# Designing a minibinder against a HicB family antitoxin

The target is a type II toxin-antitoxin system HicB family antitoxin from unclassified Candidatus Micrarchaeota.

Target sequence, possibly one domain of the protein: MRMFGFSVVIFPEAGSYSAWCPDLDVASQGDTLEEAIANLKEALELHVECLSPSELQEIRKRQGTKLMTTIEIPVSN

Starting minibinder, 80 residues: PSDVEIAEEVLRSSLSTLVRALILAERIVRDPGFAEAVRRAAAKYPGDEQIKTAGKLAEKIAELPREKREFIKRGVLALQ

Every structure and binding outcome here is a computational prediction, and none comes from an experiment.

## Helices 4 and 5 of the binder

If we make F71R in the binder's helix 5, do we lose affinity? No, we are predicted to gain it. F71 lies against target Q29 and G30, with a backbone hydrogen bond to Q29. Arginine gives up G30 but keeps that bond, adds a side-chain hydrogen bond to Q29, and forms salt bridges with target D31 and E35. A positive charge probably suits this acidic patch better than a neutral ring. We carry F71R forward.

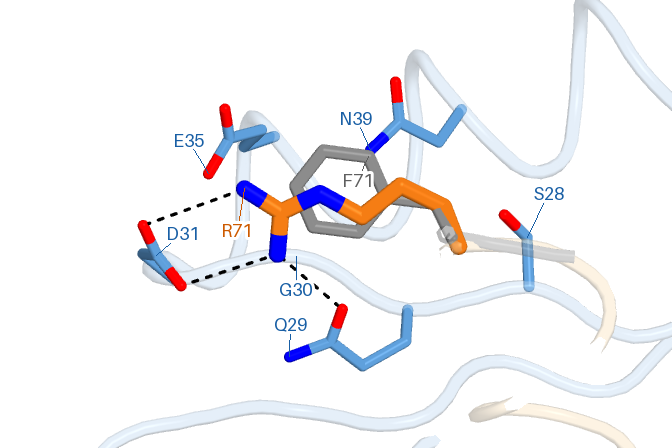
F71R beside target Q29, G30, D31 and E35, with the old side chain in gray, the new one in orange and target residues in blue. Here and below, any dashes link polar atoms that lie close in one sampled model; a bond that most other predictions lack is treated as absent in the text.

Should L57R, in helix 4, go into affinity maturation? No, it is predicted to undermine binding severely. L57 nestles against target L46, H47 and C50, whereas the arginine candidate cannot be placed reliably on the target. We have no new contacts to read, but burying a long, charged side chain on this largely nonpolar surface is likely costly.

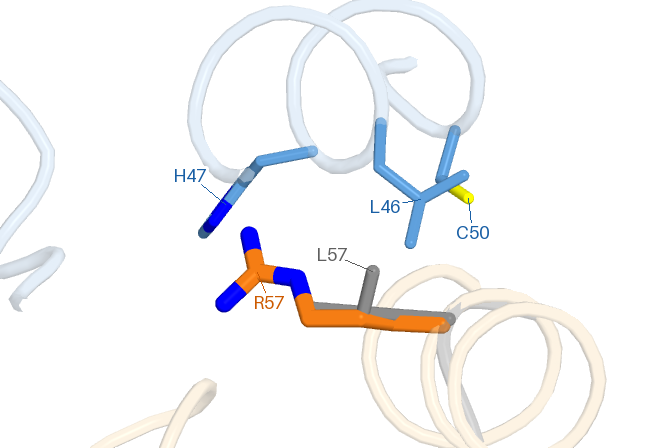
L57R laid onto the earlier design's pose, near target L46, H47 and C50.

Does the K68R candidate outperform the best design so far at binding? No, it is predicted to underperform. Either side chain at this helix 5 position forms a salt bridge with target E42. The difference may lie next door: binder R71 now pairs with target E42 instead of E35 and loses its backbone bond to Q29.

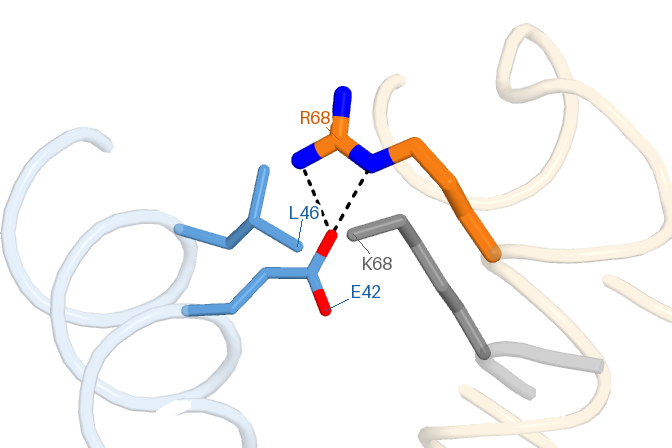
K68R with target E42 and L46.

What would you estimate for I72Y: does it improve, impair or maintain binding? The prediction is that it impairs it greatly. Isoleucine and tyrosine both reach from helix 5 to target A43, but with tyrosine, binder L64 leaves target L46, and binder R71 loses its Q29 backbone bond and E35 salt bridge. The larger ring may push the helix out of position.

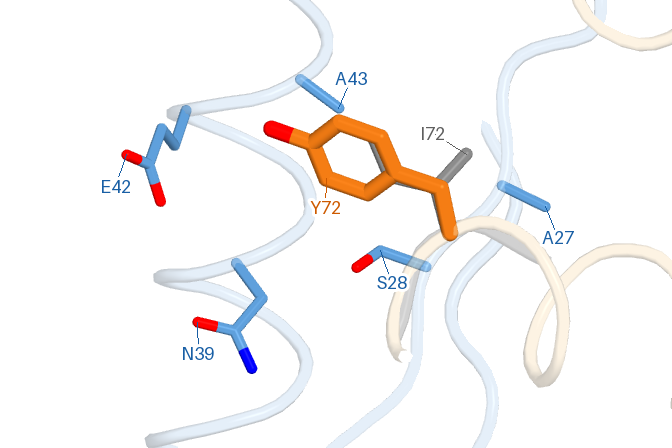
I72Y among target A27, S28, N39, E42 and A43.

Does G75A weaken the interaction between binder and target? Yes, the modelled interaction is far weaker. This helix 5 glycine only grazes target S18, A27, S28 and Q29. Alanine presses on A27 and S28, while the binder loses R71's backbone bond, I72's contact with target A43 and R74's with target Q29. Even a methyl group seems enough to wedge the surfaces apart.

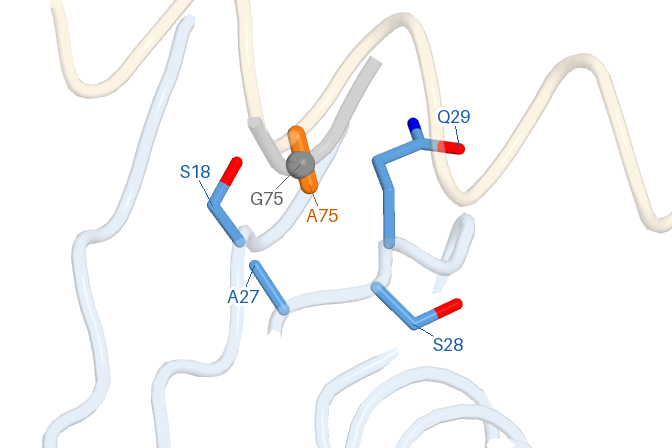
G75A facing target S18, A27, S28 and Q29.

## Around target C50

Does K56Q, in helix 4, reduce binding to the target? Yes, it reduces predicted binding. Lysine and glutamine both rest on target C50, so the contacts do not explain the result. Removing a positive charge near an acidic target is one possible cost.

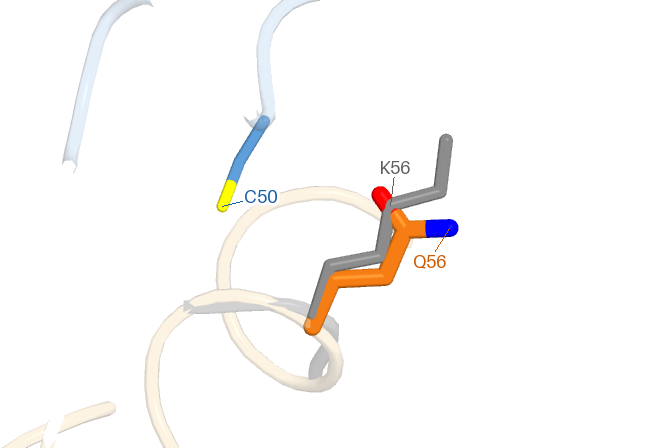
K56Q next to target C50.

If we make K56F instead, do we lose affinity? Yes, computed affinity falls sharply. Phenylalanine also touches target C50, but binder K60, a helical turn away, loses its own contact with C50 and its salt bridge to target E49. The ring may disturb that neighbor on top of removing a charge, which would fit its faring worse than glutamine.

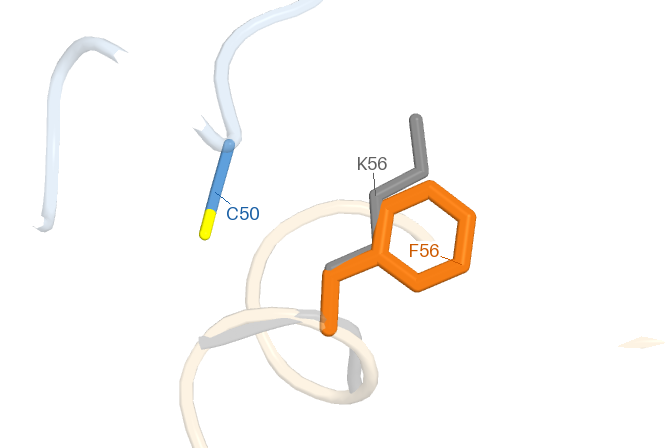
K56F next to target C50.

Should K60R go into affinity maturation? Yes, it is predicted to boost binding. Arginine keeps lysine's packing against target L46 and its salt bridge to target E49, though it leaves C50. Nearby, binder T53 gains contact with target L51, and binder K56 hydrogen-bonds to the C50 backbone. The benefit may come from a better seating of helix 4 as a whole. K60R joins F71R in the best design so far.

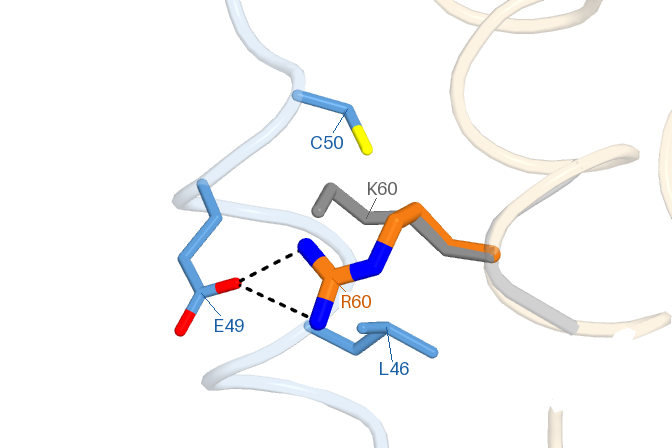
K60R with target L46, E49 and C50.

## Along binder helix 5

Does the L79W candidate bind better than the best design so far? No, it is expected to bind less well. Leucine sits against the aromatic target residues F11 and W20, and tryptophan extends this to A27. Some contacts appear elsewhere, but binder K68 loses its salt bridge and K56 its hydrogen bond. Fitting the larger ring may shift the whole binder.

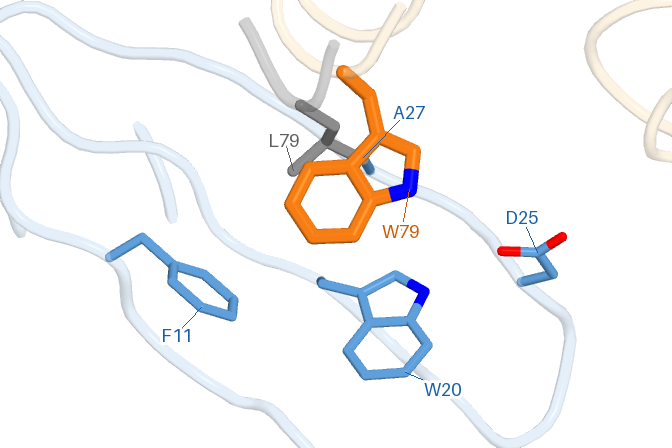
L79W near target F11, W20 and A27, with the old binder laid onto the new pose.

With R60 now in the binder, would you expect K68R to improve, impair or maintain binding? It is predicted to impair it badly. The salt bridge to target E42 survives, and binder R71 again takes up E42 as well. This time binder T53 and K56 lose their hydrogen bonds to the target's C50 backbone. A swap that preserves charge can apparently still unsettle another helix.

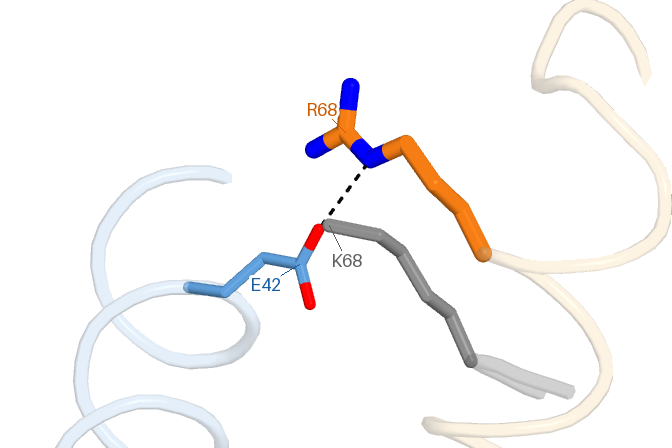
K68R beside target E42.

Does R71Q weaken the interaction? Yes, and the computed loss is large. Glutamine retains the backbone bond to target Q29, but arginine's side-chain contacts with Q29 and its salt bridges to target D31 and E35 disappear. A new hydrogen bond from binder R74 to Q29 does not make up for them, suggesting that polarity alone is too little at position 71.

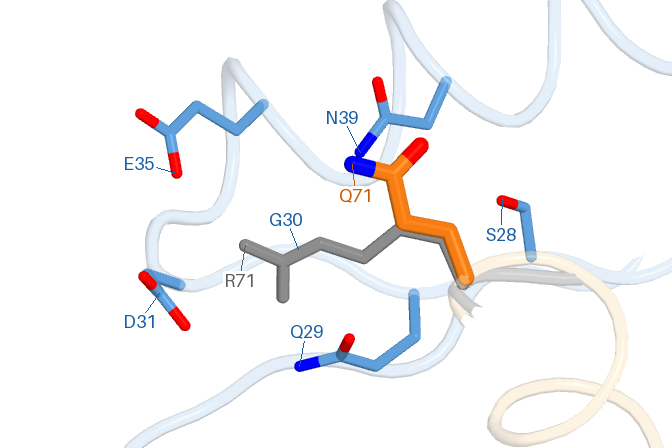
R71Q with target Q29, D31 and E35.

Does R71Y reduce binding to the target? Yes, modelled binding drops. Tyrosine keeps the backbone bond and lies against target Q29, G30 and N39, but it cannot replace the salt bridges, and binder K56 loses its hydrogen bond. The ring's packing may be why tyrosine costs less than glutamine.

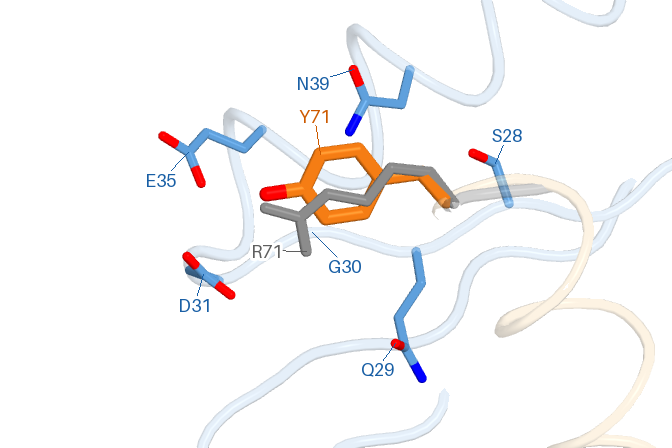
R71Y with target Q29, G30, D31, E35 and N39.

If we make G75A in the design that now carries R60, do we lose affinity? Yes, predicted affinity falls steeply. Alanine again presses on target A27 and S28, which glycine only brushes, and binder R71 again loses its backbone bond to target Q29. Binder K56's hydrogen bond goes too. The repeat strengthens the inference that this position has no room for a side chain.

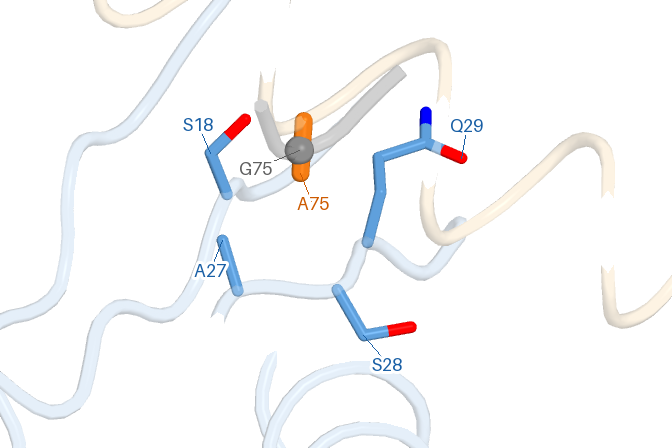
G75A opposite target S18, A27, S28 and Q29.

## Target L46 and E49, and the aromatic patch

Does R60S belong in an affinity-maturation round? No, it is predicted to damage binding severely. Arginine lies along target L46 and pairs with target E49, while the serine candidate yields no trustworthy bound structure. Serine is presumably too short for the packing, and it has no charge for the salt bridge.

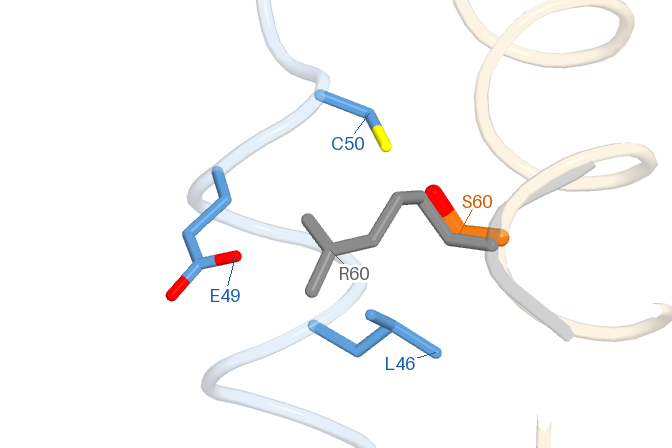
R60S with target L46, E49 and C50.

Does the L79I candidate outperform the best design so far? No, its predicted binding is far poorer. Isoleucine touches target A27 but abandons leucine's partners, F11 and W20. Binder R71's backbone bond and L64's contact with target L46 are also lost. These side chains are the same size, so shape is the likely cause: isoleucine branches closer to the backbone.

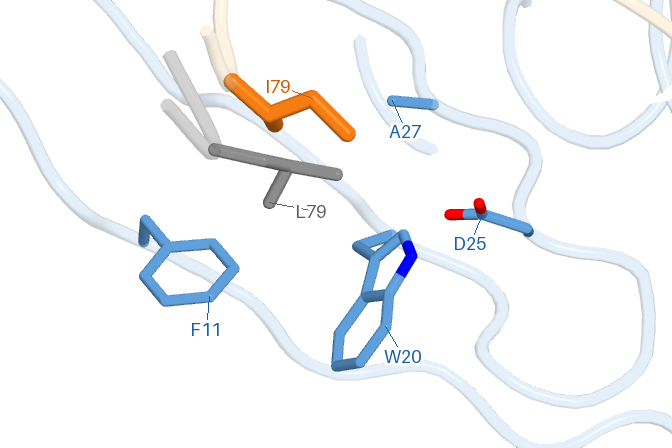
L79I near target F11, W20, D25 and A27.

What is your estimate for R60A: is binding improved, impaired or maintained? It is heavily impaired in the prediction. Alanine still touches target L46, but the salt bridge to target E49 is gone, along with binder K56's hydrogen bond. Taken with serine, this suggests that position 60 needs reach and positive charge.

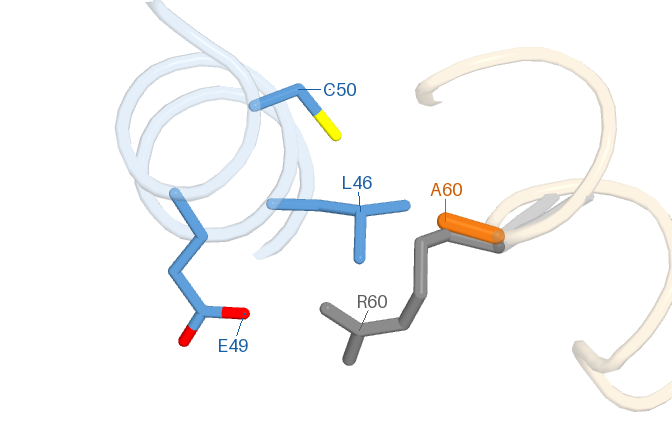
R60A with target L46, E49 and C50.

## Around target H47

Does L18W, in helix 2, weaken the interaction between binder and target? No, the predicted interaction tightens. Leucine meets only target V26, whereas tryptophan spreads across D25, V26, A43 and H47. Binder S16 also gains a hydrogen bond to target D25, although binder I72 leaves A43. The broad ring seems to fill space between the target's strand and helix. We carry L18W forward.

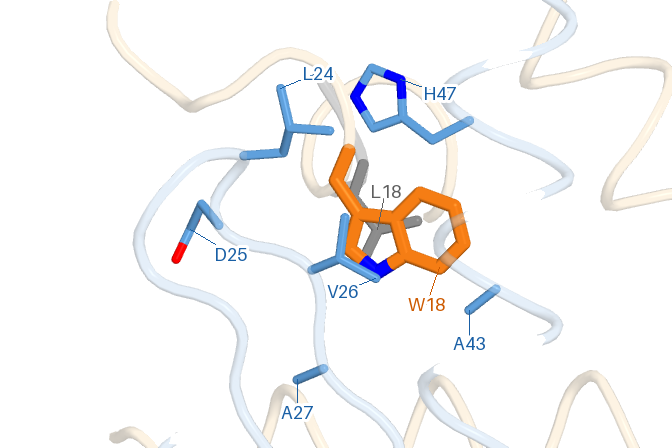
L18W among target D25, V26, A43 and H47.

Does L57F reduce binding to the target? Yes, computed binding is greatly reduced. Phenylalanine touches target L46, H47 and C50 just as leucine does. Binder T17 loses contact with H47, and binder E49 gains a hydrogen bond to target S54. These small changes hardly explain so large a drop, though the ring may crowd a site that also rejects arginine.

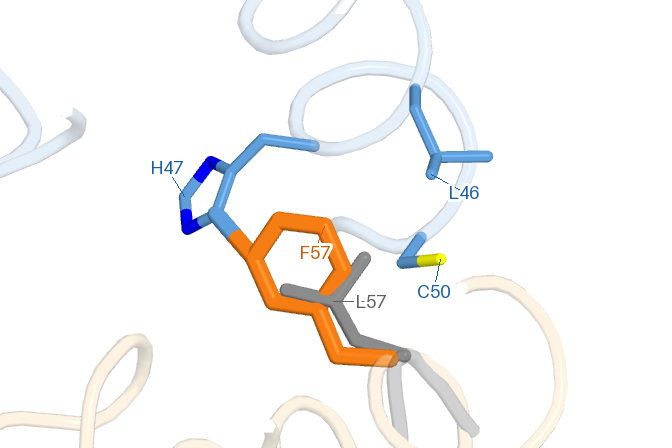
L57F against target L46, H47 and C50.

If we make T53I in helix 4, do we lose affinity? Yes, we are predicted to lose a great deal. Isoleucine keeps the packing against target C50 and L51, but lacks the hydroxyl for threonine's hydrogen bonds to target E55 and the C50 backbone. Binder E49 also loses its bond to target S52, and binder T17 and W18 part from target H47 and D25, respectively. The hydroxyl probably anchors this end of the interface.

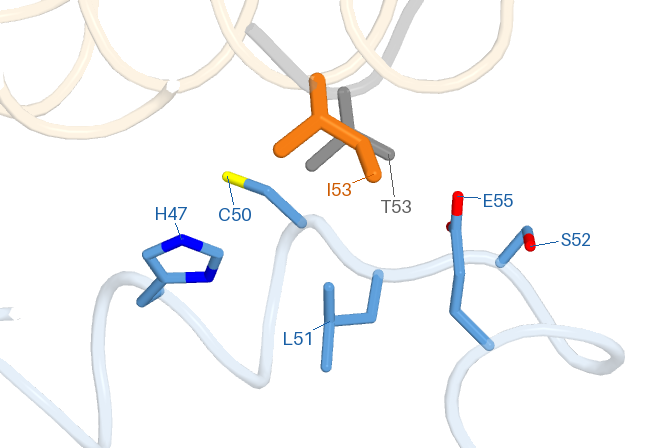
T53I with target C50, L51, S52 and E55.

## The whole interface

The best design overall carries F71R, K60R and L18W. It is predicted to bind far better than the starting design, and its interface is modelled with confidence.

Final sequence: PSDVEIAEEVLRSSLSTWVRALILAERIVRDPGFAEAVRRAAAKYPGDEQIKTAGKLAERIAELPREKRERIKRGVLALQ

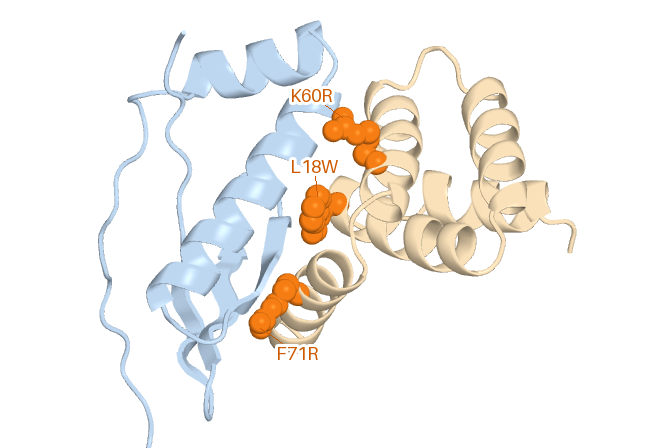
The final complex, with the target in pale blue, the binder in pale orange and the side chains that differ from the start as orange spheres.

So what does this target want from a binder? The predictions favor long, positive side chains opposite its acidic residues: binder R71 for target D31 and E35, binder R60 for target E49, and binder K68 for target E42. Lysine and arginine are not interchangeable, since arginine is preferred at 60 and lysine at 68. Lysine also does better than glutamine or phenylalanine at binder position 56.

For packing, the predictions favor a shape matched to each site. That means tryptophan at binder position 18, spanning target V26 and H47, leucine at 57 against target L46, H47 and C50, and leucine at 79 against target F11 and W20. They also favor binder T53, likely for its hydrogen bonds, and G75, which appears to let helix 5 lie close to the target's strand.

The changes to avoid in the binder, by these predictions, are removing the charge at 56, 60 or 71, losing the hydroxyl at 53, adding bulk at 57, 72, 75 or 79, and moving the branch point at 79. A new local contact often comes with losses elsewhere, so the predictions favor mutations that preserve the hydrogen bonds to the target's backbone at Q29 and C50.